# A helical minibinder against a methyl-accepting transducer domain

The surface we are covering is a long strip of two helical stretches in a methyl-accepting transducer domain-containing protein from Pseudomonadaceae. Small and hydrophobic side chains line it, with charged ones scattered alongside. Our binder has 83 residues and lays two helices along that strip. Every structure here is modelled, and every binding outcome is a prediction drawn from those models, not a measurement.

The target sequence: MAYETSLKTDNTAQEGARVVQETVGVMQSLAGELNHAAEGINDVSQQSEVISSIVQTIRGIAEQTNLLALNAAIEAARAGEQGRGFAVVADEVRNLASRTSQATIKIVEVVQHNRLLAQGAVARMEASKDKAEQGVKLAGEAGRVILDIQDSARQVVHAISNYSSTLAR

The starting binder: MFKKLKKKIKEAGKLAQKIEDLIEEVEEIVEKIKESNDIEEIIEYLEKIQELLEEIIELLRELIKILKKIKKLVKEINKEINN

Predicted complex (target, then binder):
């Protein structure tokens, strides 16, 4: 009874140690993979910021072109019949500038949305990494208790073996 | 005492099996993250990982409690043998 129970205790502790070691390994691997993935997402986020800056420069140029075309259209109207051909061209330039500005606004919105998604993914990866580190600490505590259990169970087995040997003499 | 120890060992074995099953789920989801090209899909997988990690943490706390009870019982048996 005591001998068999102590052997089973040792065997169960050995299996628990295997599970604890597997837990540590998987959680450490998870933390490493999340770190690597977060670096890649941060690189994409930085590239998106460069694209957003370029597109906003184009938007500024389009807005300035729109104002210049508006002024040209006003001057063409003041010239009356003499300015009719110029007014048509000025209106076409103004329309093009307006459509360019609207397109750049949509591009910036898409880029900004993707940046926010990337920042959210990185934040979740950091939170998961922190949880994995907490799991490693808890698994380490369990492992230390398991080792104490194994040591005590083996002492019981040894003590019972010595007692049996003493009686046999 | 031995009946109580056997019961606690069985409980510890069940907790260890649950933890192992959840760890396998974490490994499967990590592989899906590595293969994904979609940030929104990755965010969903990370939410599942966080749920699994919370469950694993709670099971580890329970396992530690049961292991400490097992340790105490084994120490008591050891003391009785050495009288």
């Amino acid at each position: 009874m005591a001998y068999e129970t102590s052997l089973k205790t040792d065997n169960t502790a050995q299996e628990g140690a295997r599970v604890v070691q597997e837990t540590v390994g998987v959680m450490q691997s998870l933390a490493g993979e999340l770190n690597h993935a977060a670096e890649g997402i941060n690189d994409v986020s930085q590239q998106s910021e460069v694209i957003s800056s370029i597109v906003q420069t184009i938007r500024g140029i389009a807005e300035q072109t729109n104002l210049l075309a508006l002024n040209a259209a006003i001057e063409a109207a003041r010239a009356g019949e003499q300015g009719r051909g110029f007014a048509v061209v000025a209106d076409e330039v103004r329309n093009l500038a307006s459509r360019t500005s609207q397109a750049t606004i949509k591009i910036v919105e898409v880029v900004q949305h993707n940046r926010l998604l990337a920042q959210g993914a990185v934040a979740r990866m950091e939170a998961s990494k922190d949880k994995a580190e907490q799991g490693v600490k808890l698994a380490g505590e369990a492992g230390r208790v398991i080792l104490d259990i194994q040591d005590s169970a083996r002492q019981v087995v040894h003590a019972i073996s010595n007692y049996s040997s003493t009686l046999a003499r | 005492m031995f009946k109580k120890l056997k019961k606690k060992i069985k409980e510890a074995g069940k907790l260890a099996q649950k933890i192992e099953d959840l760890i396998e789920e974490v490994e499967e989801i990590v592989e899906k993250i590595k293969e994904s090209n979609d940030i929104e899909e990755i965010i969903e997988y990370l939410e599942k990982i966080q749920e699994l990690l919370e469950e694993i943490i709670e099971l580890l706390r329970e396992l530690i409690k049961i292991l400490k009870k097992i340790k105490k019982l084994v120490k008591e048996i050891n003391k009785e043998i050495n009288n």

Each variant is built on the running best and compared with it.

## 1. Val74Leu

We begin on the binder's second helix with Val74Leu, where the valine rests against target Ser152. In the prediction, the binder bearing Val74Leu outperforms the starting design and becomes the running best.

Leucine keeps that contact and adds target Ile149 and Ala153, although binder Lys71 lets go of Ile149. The longer side chain probably fills nonpolar space that valine cannot reach.

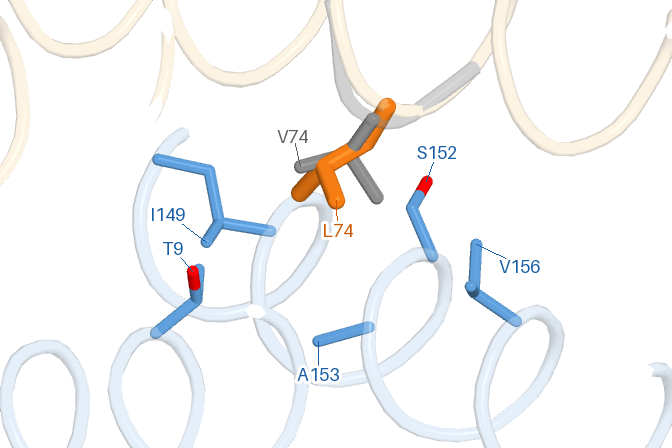
Val74Leu, with the old side chain in gray, the new one in orange, and target residues including Ile149, Ser152 and Ala153 in blue. Dashes in these pictures mark polar contacts in a single prediction; a bond that most other predictions lack is treated as absent in the text.

## 2. Glu47Asp and Asn78Met

This variant pairs Glu47Asp with Asn78Met, both on the second helix. Glu47 lies against target Arg124 and forms a salt bridge with it, while Asn78 hydrogen-bonds to target Gln155 and touches Val156. Together they are expected to strengthen the complex, so we keep both.

Aspartate preserves the salt bridge. Methionine trades the hydrogen bond for packing across target Gln155, Val156 and Ala159. Binder Gln50 also settles against target Ala127 and Lys131, losing a hydrogen bond to the Arg124 backbone. Broader nonpolar contact may help, but we cannot credit either substitution alone.

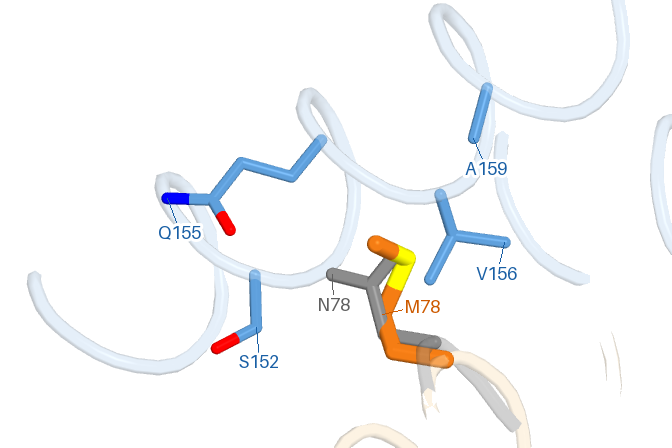
Asn78Met beside target Ser152, Gln155, Val156 and Ala159.

## 3. Gln50Asn

Gln50Asn shortens a second-helix side chain that hydrogen-bonds to target Ser128 and leans on Ala127 and Lys131. It is expected to improve binding, and it joins the running best.

Asparagine gives up Ala127 and Lys131 to sit directly against Ser128, hydrogen-bonding to both its side chain and its backbone. The shorter amide seems better matched to this small polar partner.

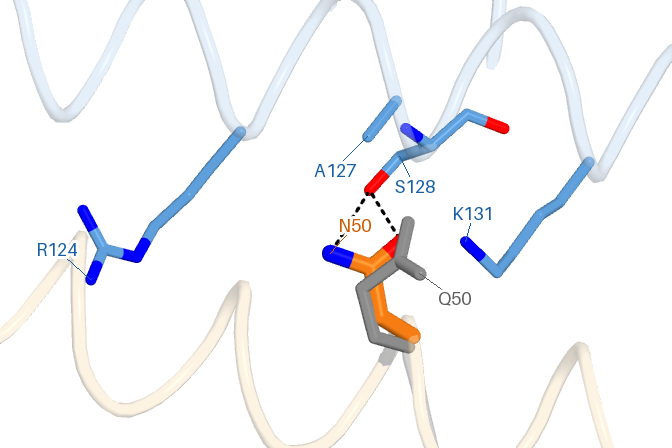
Gln50Asn beside target Ala127, Ser128 and Lys131.

## 4. Glu20Pro

On the first helix, Glu20Pro replaces a glutamate that forms a salt bridge with target Arg18, touches Val19, and sits near the like charges of Glu15 and Glu22. Against the target, this variant is predicted to perform worse than the running best, so Glu20 stays.

Proline retains only the Val19 contact. Relief from the nearby acids apparently does not compensate for losing the salt bridge and putting proline, which lacks a backbone NH, in mid-helix.

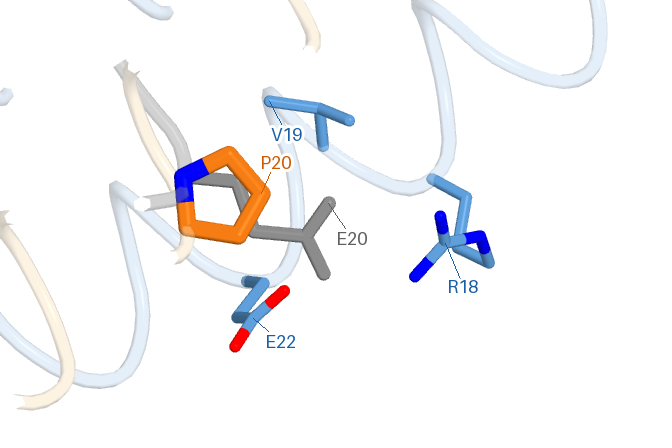
Glu20Pro beside target Arg18, Val19 and Glu22.

## 5. Phe2Trp and Ile81Val

Phe2Trp and Ile81Val alter the two ends of the binder chain. Phe2 contacts target Ala2 and Thr5, and Ile81 contacts target Ala159 and Ile160. Once both are introduced, the predicted interaction persists essentially unaltered, and neither is kept.

Tryptophan touches the same residues as phenylalanine, while valine holds Ala159 but loses Ile160. These ends may be tolerant, or the two effects may cancel.

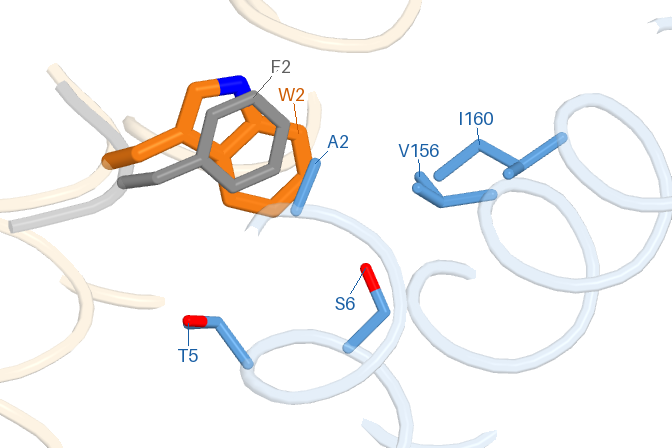
Phe2Trp beside target Ala2, Thr5 and Ser6.

## 6. Lys6Ala

Lys6Ala trims a first-helix lysine that only grazes target Thr5. The binder bearing it is predicted to perform like the running best, which we leave as it is.

Alanine grazes Thr5 too, and binder Ile81 slips off target Ile160. The lysine seems to contribute little to the interface.

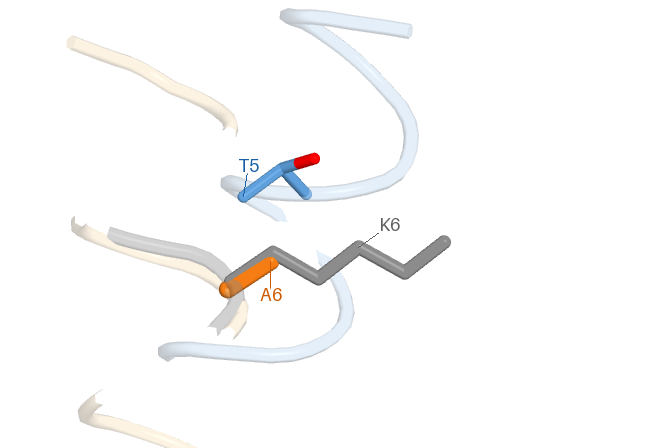
Lys6Ala beside target Thr5.

## 7. Leu5Thr

Next door, Leu5Thr replaces a leucine that rests on target Thr5. The substitution is expected to weaken the complex, so we keep leucine.

The new threonine still touches target Thr5, but binder Phe2 no longer does. Smaller, more polar and less favorable in a helix, threonine may support this end of the binder less well.

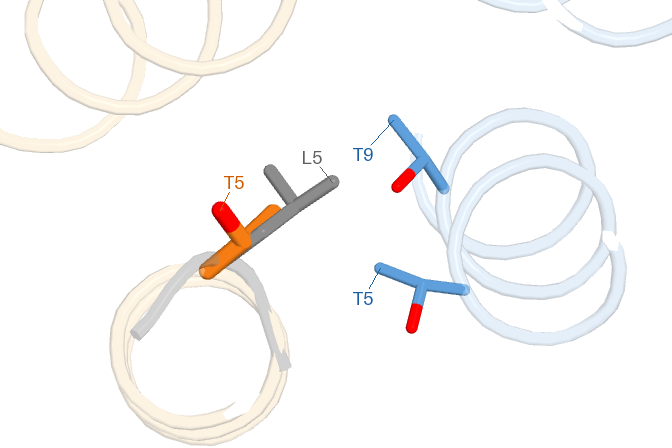
Leu5Thr beside target Thr5 and Thr9.

## 8. Glu40Gln

Glu40Gln removes a charge near the start of the second helix, where the glutamate lies against target Leu117. It is expected to leave binding about as it is, and we do not adopt it.

Glutamine makes only glancing contact with Leu117. With no salt bridge to the target at stake, neither the charge nor that packing appears to matter much.

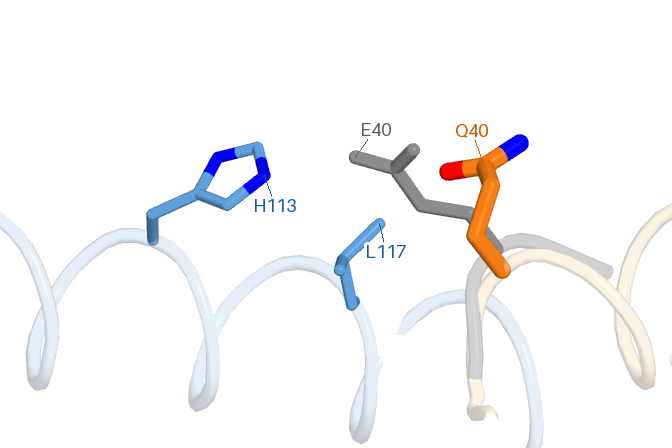
Glu40Gln beside target His113 and Leu117.

## 9. Val30Pro

Val30Pro sits late in the first helix, where the valine brushes target Leu30 and Glu33. The variant's predicted performance is on par with the running best, and valine stays.

Proline packs against Glu33. Elsewhere, binder Lys34 loses Glu33 and binder Ile23 gains target Met27. Proline may be easier to accommodate here than at position 20 because it is nearer the helix end and removes no salt bridge.

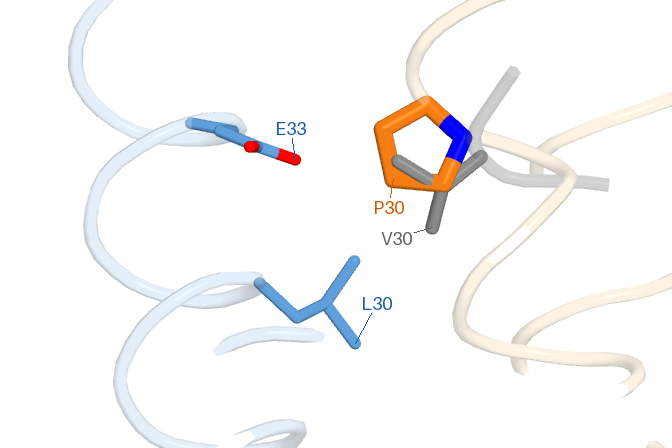
Val30Pro beside target Leu30 and Glu33.

## 10. Leu60Ile

Leu60Ile moves a methyl branch in the middle of the second helix, where leucine nestles against target Gly135, Leu138 and Ala139. Once it is introduced, the modelled interaction weakens, so Leu60 remains.

Isoleucine keeps only Leu138. Glycine and alanine leave room on a helix surface, and leucine, branching farther from the backbone, probably reaches into that room better.

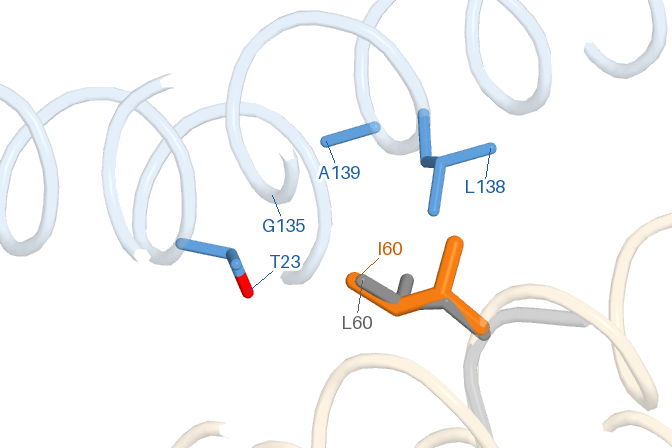
Leu60Ile beside target Gly135, Leu138 and Ala139.

## 11. Ala16Tyr

Ala16Tyr puts an aromatic ring on the first helix, where alanine touches target Val19. The binder bearing it is predicted to outperform the running best and takes its place.

Tyrosine lies across target Thr12, Glu15 and Gly16 and hydrogen-bonds to the Thr12 backbone. Binder Leu74 also gains contact with target Thr9. The missing side chain at that glycine likely leaves space for a flat ring.

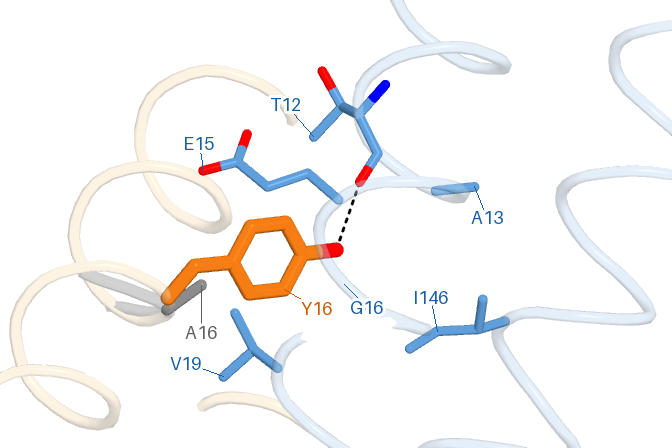
Ala16Tyr beside target Thr12, Glu15, Gly16 and Val19.

## 12. Val30Ala

Val30Ala returns us to binder position 30, whose valine now rests on target Glu33. It is expected to leave the complex much the same, and is not carried forward.

Alanine only skims target Leu30 and Glu33, and binder Lys34 again loses Glu33. Together with the proline result, this suggests that the position contributes little.

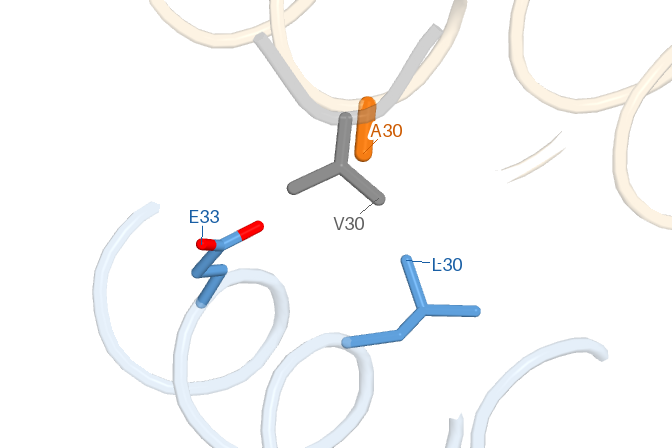
Val30Ala beside target Leu30 and Glu33.

## 13. Lys6Ala

We try Lys6Ala again, now with Tyr16 in the binder and the lysine still just brushing target Thr5. It is expected to leave binding about as it is, so lysine stays.

Alanine makes the same faint contact. Agreement across both backgrounds suggests a peripheral position.

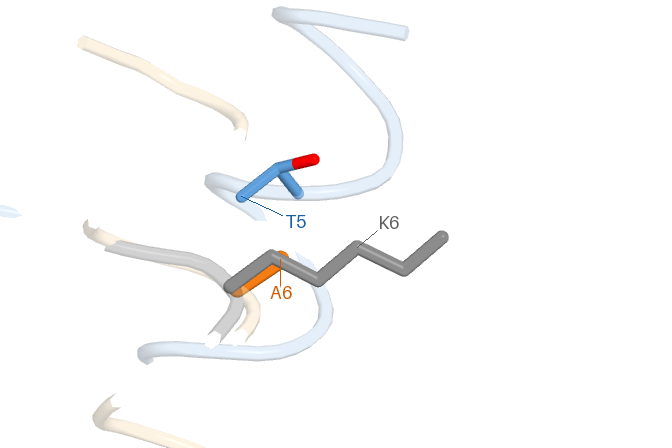
Lys6Ala beside target Thr5.

## 14. Tyr16Gln and Leu74Ile

Tyr16Gln and Leu74Ile change one residue on each helix. Tyr16 covers target Thr12, Glu15 and Gly16 and hydrogen-bonds to the Thr12 backbone, while Leu74 touches target Thr9, Ile149, Ser152 and Ala153. This variant is predicted to perform far worse than the running best, and we discard both substitutions.

Glutamine keeps the hydrogen bond but packs only against Gly16. Isoleucine, branched near the backbone like the original valine, reaches only Ser152, and binder Ile77 loses target Val156. Lost packing is the likely cause, though we cannot divide the cost between the substitutions.

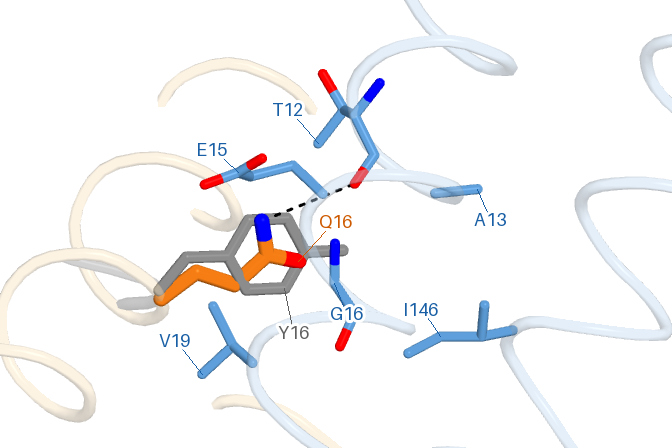
Tyr16Gln beside target Thr12, Glu15 and Gly16.

## 15. Glu54Tyr

Glu54Tyr replaces a second-helix glutamate that lies along target Lys131 and forms a salt bridge with it. Once tyrosine is introduced, the predicted interaction weakens, so glutamate stays.

The ring hardly meets Lys131. It seems to surrender the charge pairing without finding a surface to lie on.

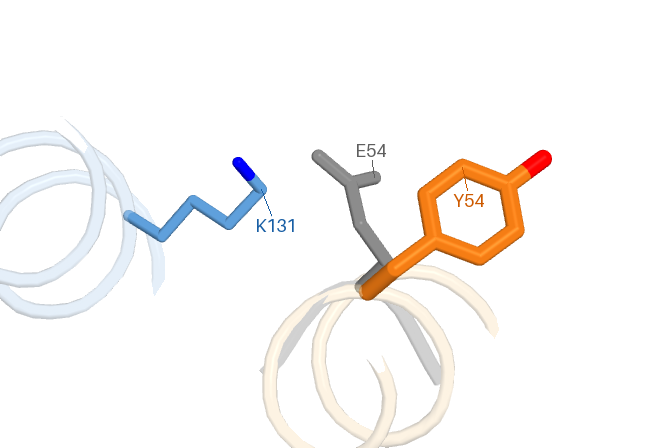
Glu54Tyr beside target Lys131.

## What this target wants

The best design overall carries Ala16Tyr, Glu47Asp, Gln50Asn, Val74Leu and Asn78Met. It is predicted to bind far better than the starting design, with a confidently modelled interface.

Its sequence: MFKKLKKKIKEAGKLYQKIEDLIEEVEEIVEKIKESNDIEEIIEYLDKINELLEEIIELLRELIKILKKIKKLLKEIMKEINN

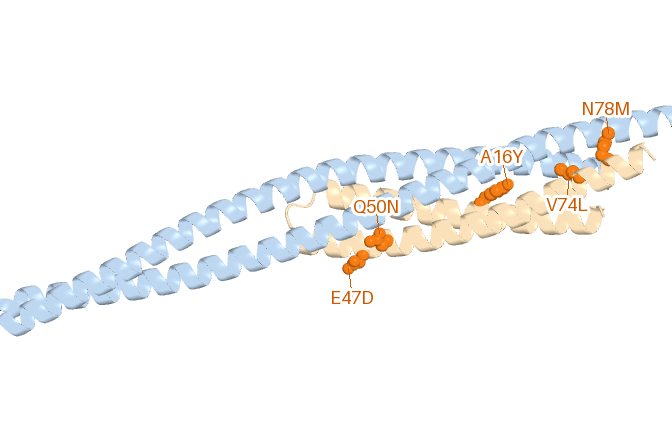
The final complex, with the target in pale blue, the binder in pale orange, and side chains that differ from the start as orange spheres.

The predictions favor side chains that reach toward the target's small residues. On the binder, that means tyrosine at 16 over target Gly16, leucine at 60 by target Gly135 and Leu138, and leucine at 74 by target Ile149 and Ala153. Leucine is also preferred to threonine at 5. Binder Leu53, Ile57, Ile64 and Leu67 extend the hydrophobic stripe, though none is varied here.

For polar contacts, the predictions favor asparagine at binder position 50 against target Ser128, and glutamates at 20 and 54 facing target Arg18 and Lys131. Binder Asp47, opposite target Arg124, and binder Met78, over target Val156 and Ala159, are supported only as a pair.

Binder positions 6, 30 and 40 appear tolerant of the changes tried. The models argue against proline at 20, tyrosine at 54, and side chains that branch close to the backbone where leucine reaches farther into the target.